# Binding the helix and strand edge of an archaeal DUF211 protein

How does a small protein satisfy an exposed strand edge, cover a nonpolar patch and accommodate the charges around it, all at once? That is the problem posed by this site on a DUF211 domain-containing protein from Archaea, where a β-strand with free backbone groups runs beside a helix bearing methionine, alanine, tyrosine and acidic side chains.

Target sequence: MGETTTTVRIRRLVLDVLKPHQPRMDVLAYAVAELAGVNSVNLTRTETDSSTEGIVVTIVGDNLIYKDIENVLRDYGSSIHSVDEVVAGEQIIDSVALPDEEER

Starting minibinder, 63 residues: SNNTYYILRITLFDKNGKPSPGIAQFGKKAYIQIFSSEILEKAEKDERYKGARFKVEIKVVKD

A model of the two together, with the target as the first chain:
Amino acid sequence: MGETTTTVRIRRLVLDVLKPHQPRMDVLAYAVAELAGVNSVNLTRTETDSSTEGIVVTIVGDNLIYKDIENVLRDYGSSIHSVDEVVAGEQIIDSVALPDEEER
Amino acid sequence: SNNTYYILRITLFDKNGKPSPGIAQFGKKAYIQIFSSEILEKAEKDERYKGARFKVEIKVVKD
Repeated sequence: MGETTTTVRIRRLVLDVLKPHQPRMDVLAYAVAELAGVNSVNLTRTETDSSTEGIVVTIVGDNLIYKDIENVLRDYGSSIHSVDEVVAGEQIIDSVALPDEEER
Repeated sequence: SNNTYYILRITLFDKNGKPSPGIAQFGKKAYIQIFSSEILEKAEKDERYKGARFKVEIKVVKD
């Protein structure tokens, strides 16, 4: 009857992002890296034109919160054009011990 | 917190897609921001890399 309900956490996101020329990529990368649950950030500029830059943002962590990432990008004038990859997984090491009576 | 460190790697790709030797730095945010700012400002003015693809990677290390 379907999967057990456990904490499912986003571990990796690959985003296609449209960014104004300012702020610089390093400033934006630090802002994303400072979010709770983020272990690494990779920003790769793929194209640029007179007013904007296309970047691919790859974020890896233990518990990525999409809305927090979206908010940081928006605060720096950027917008998510597409979500190209999402990796999710169960968090088993949390405080929850195995139930003594699993599904009955 | 104040005990968060970062591993920074910057790779610049020229117009032919040839990567530079990477610059890797380790430290607290304020320390590595000086290096990343200088590298990226210079890259935007260098005709080899002007408007080209480049990559900024940051790994978070918590103490």

Every structure and binding effect here is computed, and none is measured.

In the starting model, the binder's third strand pairs with target residues 39 to 45, while its helix lies against target R24, D26, Y30 and E34. Each round mutates the parent sequence, the best design up to that point, and is compared with it. Residues belong to the binder unless marked as the target's.

## The strands

What does K59N/V60G do at the end of the pairing strand? Predicted affinity is lower. In the parent, K59 rests on target S40, while V60 touches target A33 and N39 and shares a backbone hydrogen bond with the latter. The variant cannot be placed reliably, but glycine plausibly gives up that packing and loosens the strand.

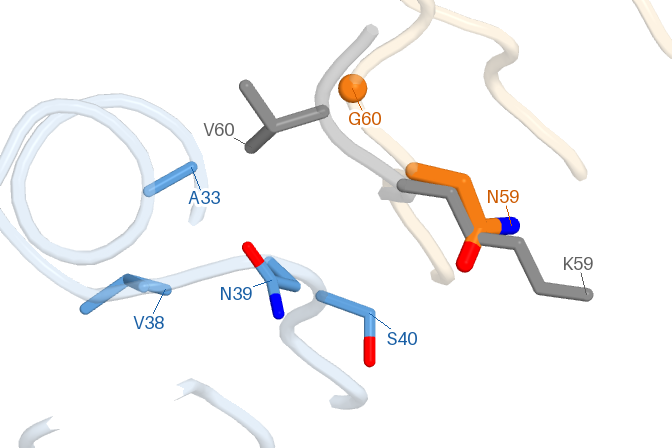
K59N/V60G overlaid on the parent's pose near target A33, V38, N39 and S40, with old side chains in gray, new ones in orange and target residues in blue. Throughout, dashed lines are the polar contacts of just the one model drawn; the text follows the consensus of the predictions, so the two can differ.

How does Y6K, on the first strand, fare? It is a far poorer predicted binder. Y6 only grazes target A33 and E34, and the variant has no dependable pose, so contacts do not explain the loss. The ring may help support the binder's own fold.

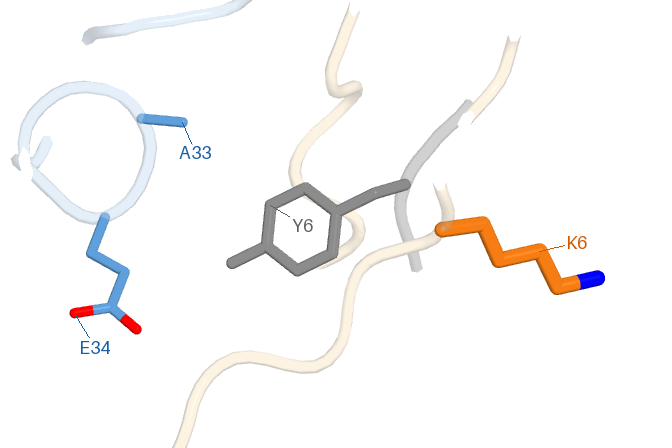
Y6K beside target A33 and E34.

What happens with F54I, early in the pairing strand? Predicted affinity is much lower. F54 lies against target M25 and R45 and pairs with the backbone of that arginine. Isoleucine is smaller and still nonpolar, but the model finds no convincing placement for this variant, leaving the cause open.

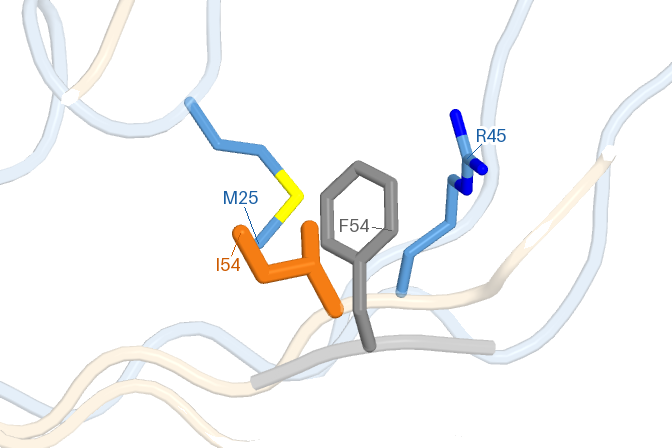
F54I superimposed on the parent's pose, with target M25 and R45.

## The binder's helix and its surroundings

What is the effect of K29N/S36Y/S37E along the helix? The result is a much poorer predicted binder, with an uncertain pose. In the parent, K29 leans on target Y30 and forms a salt bridge with target E34. S36 hydrogen-bonds to target D26 and Y30, and S37 to target R24 and D26. Losing the bridge, adding a bulky ring or bringing an acid near target D26 could each be responsible.

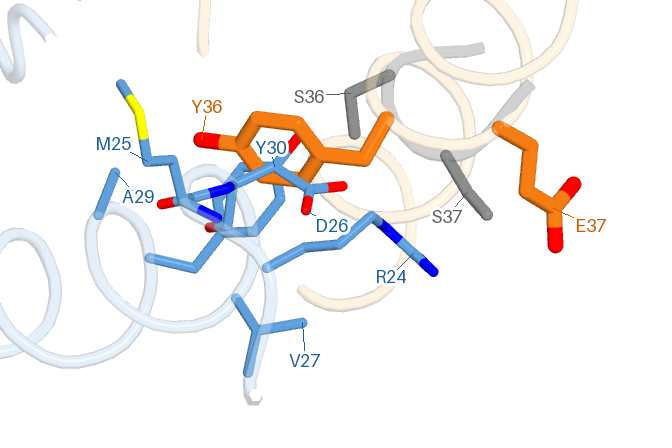
S36Y and S37E on the parent's pose, among target R24, M25, D26, V27, A29 and Y30.

Where does E41Q/Y49Q leave the design? Its predicted affinity is far lower, and its position on the target is unresolved. E41 makes a salt bridge with target R24 that neutral glutamine cannot keep. Y49, in a loop, only brushes target R45 but might help shape that loop. The two effects cannot be separated.

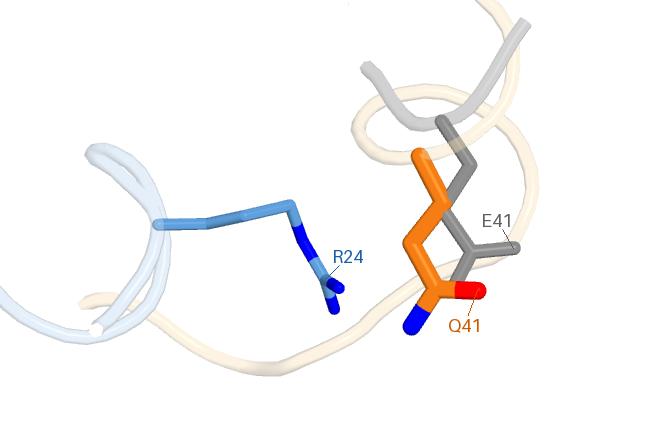
E41Q overlaid on the parent's pose beside target R24.

What about L40F, on the helix face that meets the target? This is a far poorer predicted binder. L40 sits against target D26, and no trustworthy pose shows where phenylalanine would go. The larger, rigid ring may not fit the space.

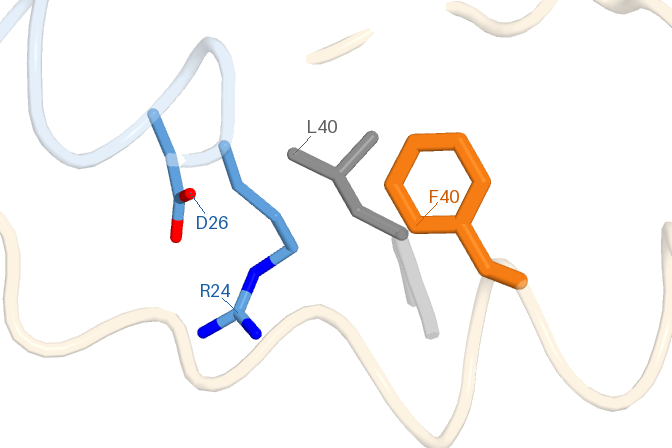
L40F on the parent's pose, with target R24 and D26.

How does the interface respond to S36D? Predicted affinity is sharply lower. The small S36 nestles against target D26 and hydrogen-bonds to it and to target Y30. The variant's contacts are unknown, but a charged aspartate side chain cannot donate a hydrogen bond and would probably repel target D26.

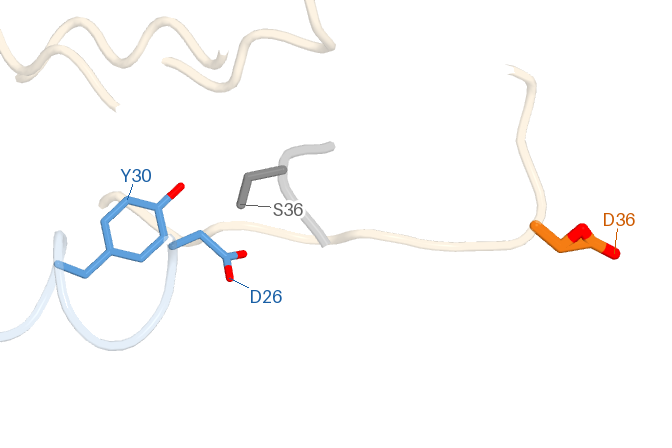
S36D superimposed on the parent's pose near target D26 and Y30.

What comes of S37Q/V60F, which enlarges one helix residue and one strand residue? It gives a much poorer predicted binder with no reliable placement, so the starting design remains the parent sequence. S37 hydrogen-bonds to target R24 and D26, and V60 fits against target A33 and N39. Crowding at either site is possible.

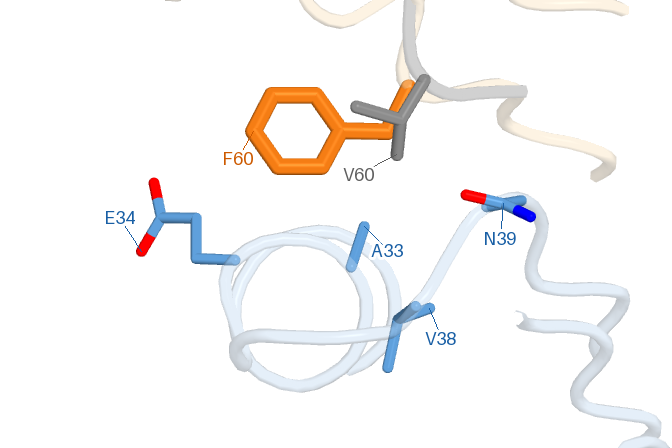
V60F on the parent's pose, with target A33, E34, V38 and N39.

## The pairing strand and the loop before it

How does F54I/E57Q compare with the parent? Predicted affinity is far higher, and this becomes the parent sequence. I54 keeps phenylalanine's contacts with target M25 and R45, backbone bond included. Q57 lies on target N42 as glutamate does, while K59 loses its packing against target S40.

Because F54I alone has much lower predicted affinity, E57Q makes the difference when isoleucine is present, although it is never tested by itself. The contacts do not show why. One possibility is that a neutral amide costs less to shield from water than a carboxylate.

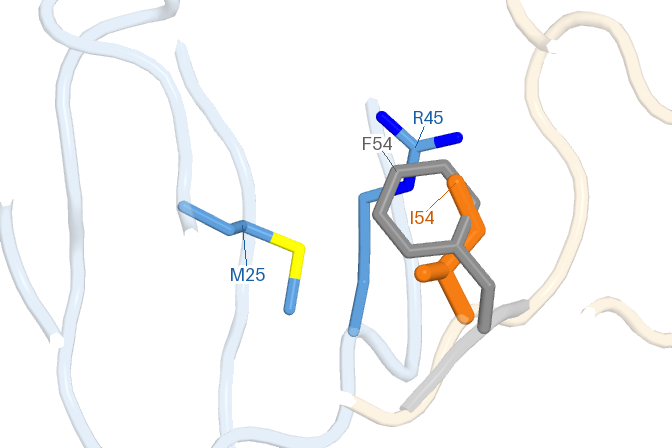
F54I with target M25 and R45.

What follows from Y6I/V56L? The variant is a far poorer predicted binder and cannot be docked with confidence. V56 touches target M25 and pairs with the backbone of target L43, whereas Y6 hardly reaches the target. Leucine is larger than valine and less inclined to form strands, but replacing Y6 may be enough to explain the loss, given the result for Y6K.

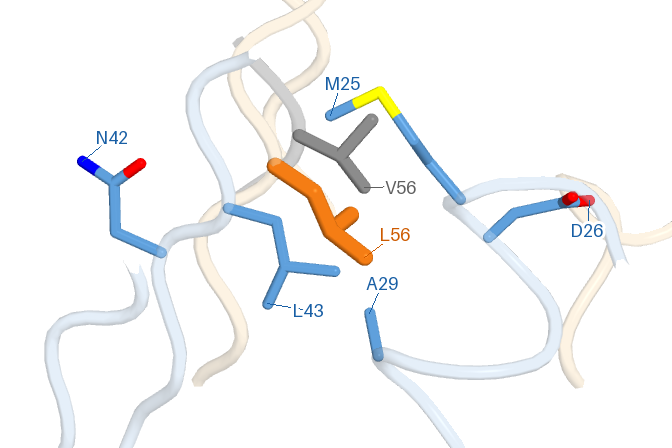
V56L overlaid on the parent's pose, with target M25, D26, A29, N42 and L43.

What does A52Q do in the loop leading into the strand? It makes a much better predicted binder and is carried forward. Alanine and glutamine both make a backbone hydrogen bond with target R45, so no new contact accounts for the gain. A longer side chain might favor a suitable loop shape.

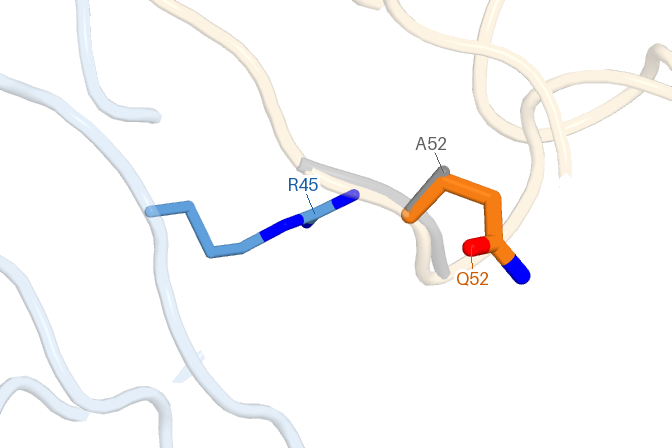
A52Q beside target R45.

And R53K/K55I, where the loop joins the strand? Predicted affinity is higher, and both mutations enter the parent sequence. K53 rests on target T44 just as arginine does, while position 55 shifts its contact from target N42 to target T44. Branched isoleucine suits a strand and could meet the threonine's methyl group, though neither mutation is tested alone.

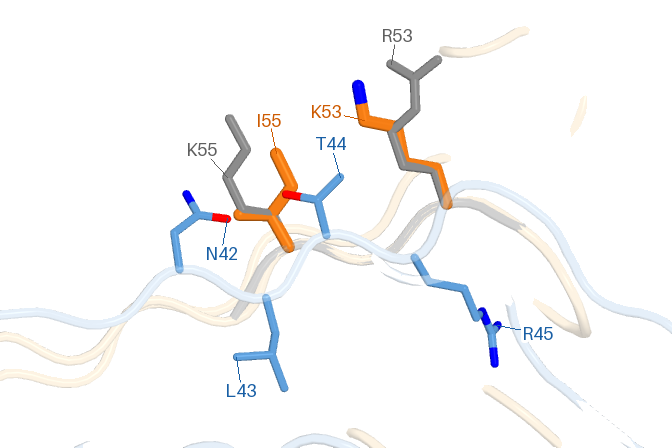
R53K/K55I along target N42, L43, T44 and R45.

How does Q52W/I58L/K59D turn out? It is a better predicted binder, and all three mutations are kept. L58 retains the contacts with target A29 and Y30 and the backbone bond to target V41, and also reaches target A33. W52 keeps the backbone bond with target R45, and D59, like the lysine it replaces, only skims target N39 and S40.

Elsewhere, Q57 trades packing for a hydrogen bond with target N42, and E44 moves its salt bridge from target R45 to target R24. Fuller coverage of the target helix is a plausible contributor, but the credit belongs to the set.

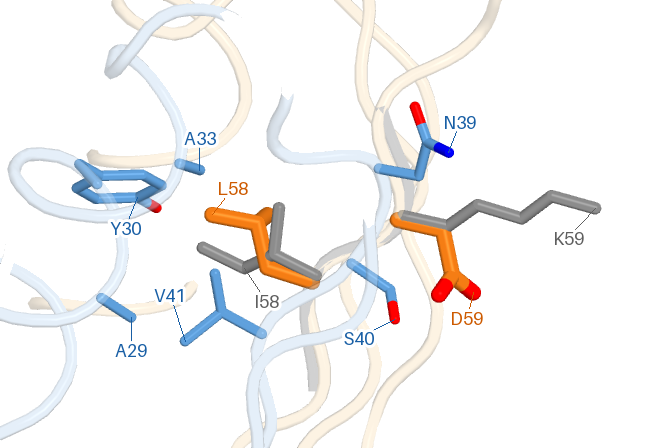
I58L and K59D with target A29, Y30, A33, N39, S40 and V41.

What happens when the strand takes I54K/I55V/L58I? Predicted affinity is far lower, so the parent stands. Where I54 presses against target M25 and R45, K54 scarcely meets the arginine and loses its backbone bond. V55 keeps only a faint contact with target T44. I58 lies on target D26 and A29 and pairs with target L43 in place of target V41, suggesting that the strand slips by two residues. S36 also loses its hydrogen bond to target Y30.

Earlier parents hold I58 without this slip, which makes a charge beside nonpolar target M25 the leading suspect, although the round does not isolate it.

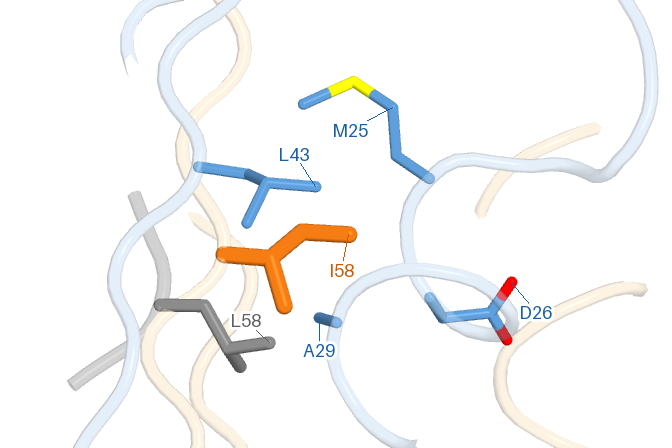
L58I with the parent laid onto the variant's pose, near target M25, D26, A29 and L43.

## The rim of the interface

What does K62Q change near the binder's C-terminus? Predicted affinity is about the same, and the mutation is not kept. K62 lightly touches target V38 and N39, and Q62 makes no lasting contact, so there seems to be little at stake here.

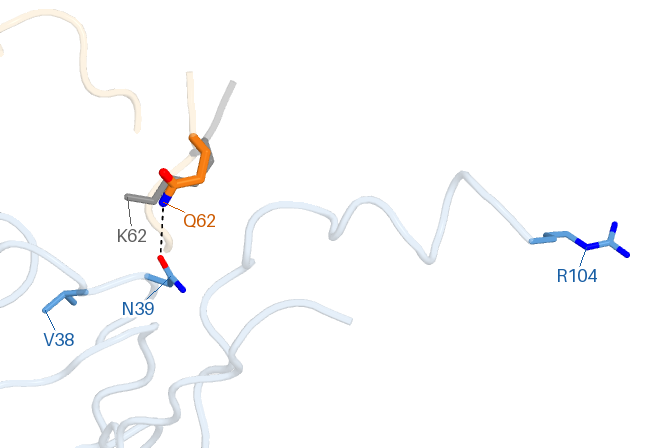
K62Q with target V38, N39 and R104.

How does E41D/W52R fare beside the target's arginines? It is a comparable predicted binder, and the parent sequence stays. D41 forms a salt bridge with target R24, which the parent's E41 simply rests against, while E44 switches its bridge from target R24 to target R45. These changes may offset each other. R52 preserves the backbone bond with target R45.

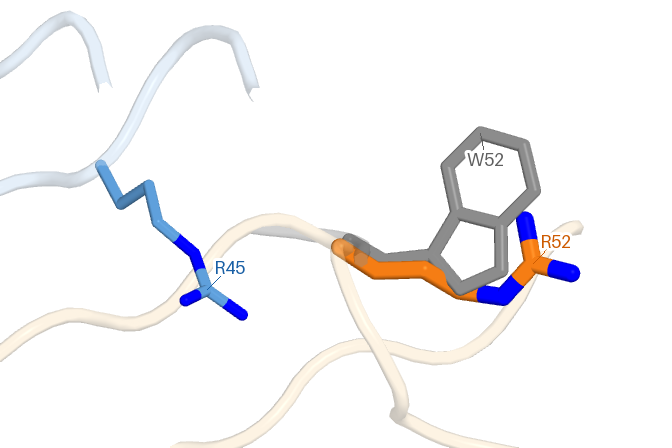
W52R beside target R45.

What is the result of I32L/W52Q, in the helix and loop? Predicted affinity is essentially unchanged, and neither mutation is adopted. L32 keeps isoleucine's packing against target Y30, and both L32 and Q33 gain backbone hydrogen bonds to that tyrosine. Q52 holds the bond with target R45, and the E44 salt bridge again moves to that arginine. Extra hydrogen bonds in a model need not raise predicted affinity.

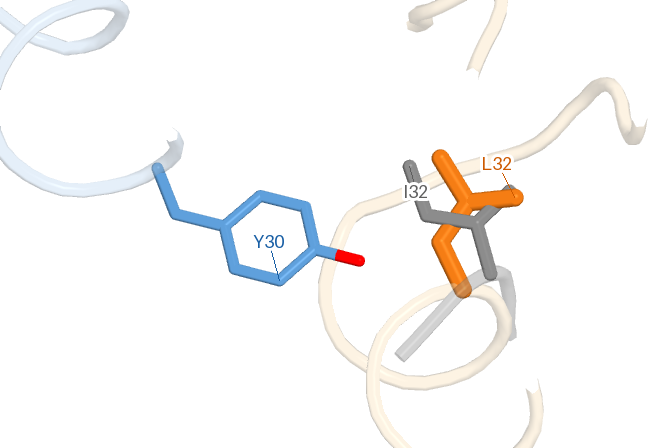
I32L against target Y30.

## The whole interface

Which design ranks highest overall? It is the one from the Q52W/I58L/K59D round, a far better predicted binder than the start, with a confidently modelled interface. Relative to the start, it carries A52W/R53K/F54I/K55I/E57Q/I58L/K59D.

Its sequence: SNNTYYILRITLFDKNGKPSPGIAQFGKKAYIQIFSSEILEKAEKDERYKGWKIIVQLDVVKD

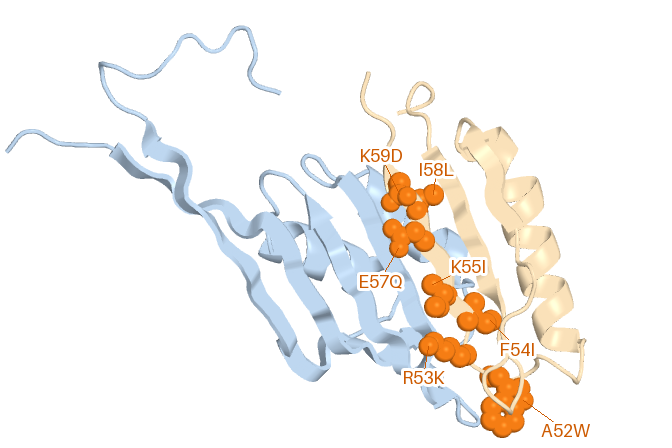
The final complex, with the target in pale blue, the binder in pale orange and side chains that differ from the start as orange spheres.

What does this target want from a binder? The predictions favor a strand whose positions 54, 56, 58 and 60 pair with the backbone of target R45, L43, V41 and N39. Medium-sized aliphatic side chains suit these positions, with I54 and V56 covering target M25, and L58 covering target A29, Y30 and A33. On the strand's other face, the favored design has isoleucine at 55 and neutral glutamine at 57, and I54 is favored only in company with Q57. At 52, glutamine ranks well above alanine, while tryptophan and arginine also appear acceptable.

On the helix, the predictions favor keeping a small hydrogen-bond donor at 36 and leucine at 40. The best model also retains serine at 37, lysine at 29 for target E34, an aliphatic residue at 32 for target Y30, and acids at 41 and 44 near the target's arginines.

They argue against an acid at 36, phenylalanine at 40 and replacing Y6. Less certainly, since these mutations come in combination with others, they also disfavor lysine at 54, leucine at 56, and glycine or phenylalanine at 60.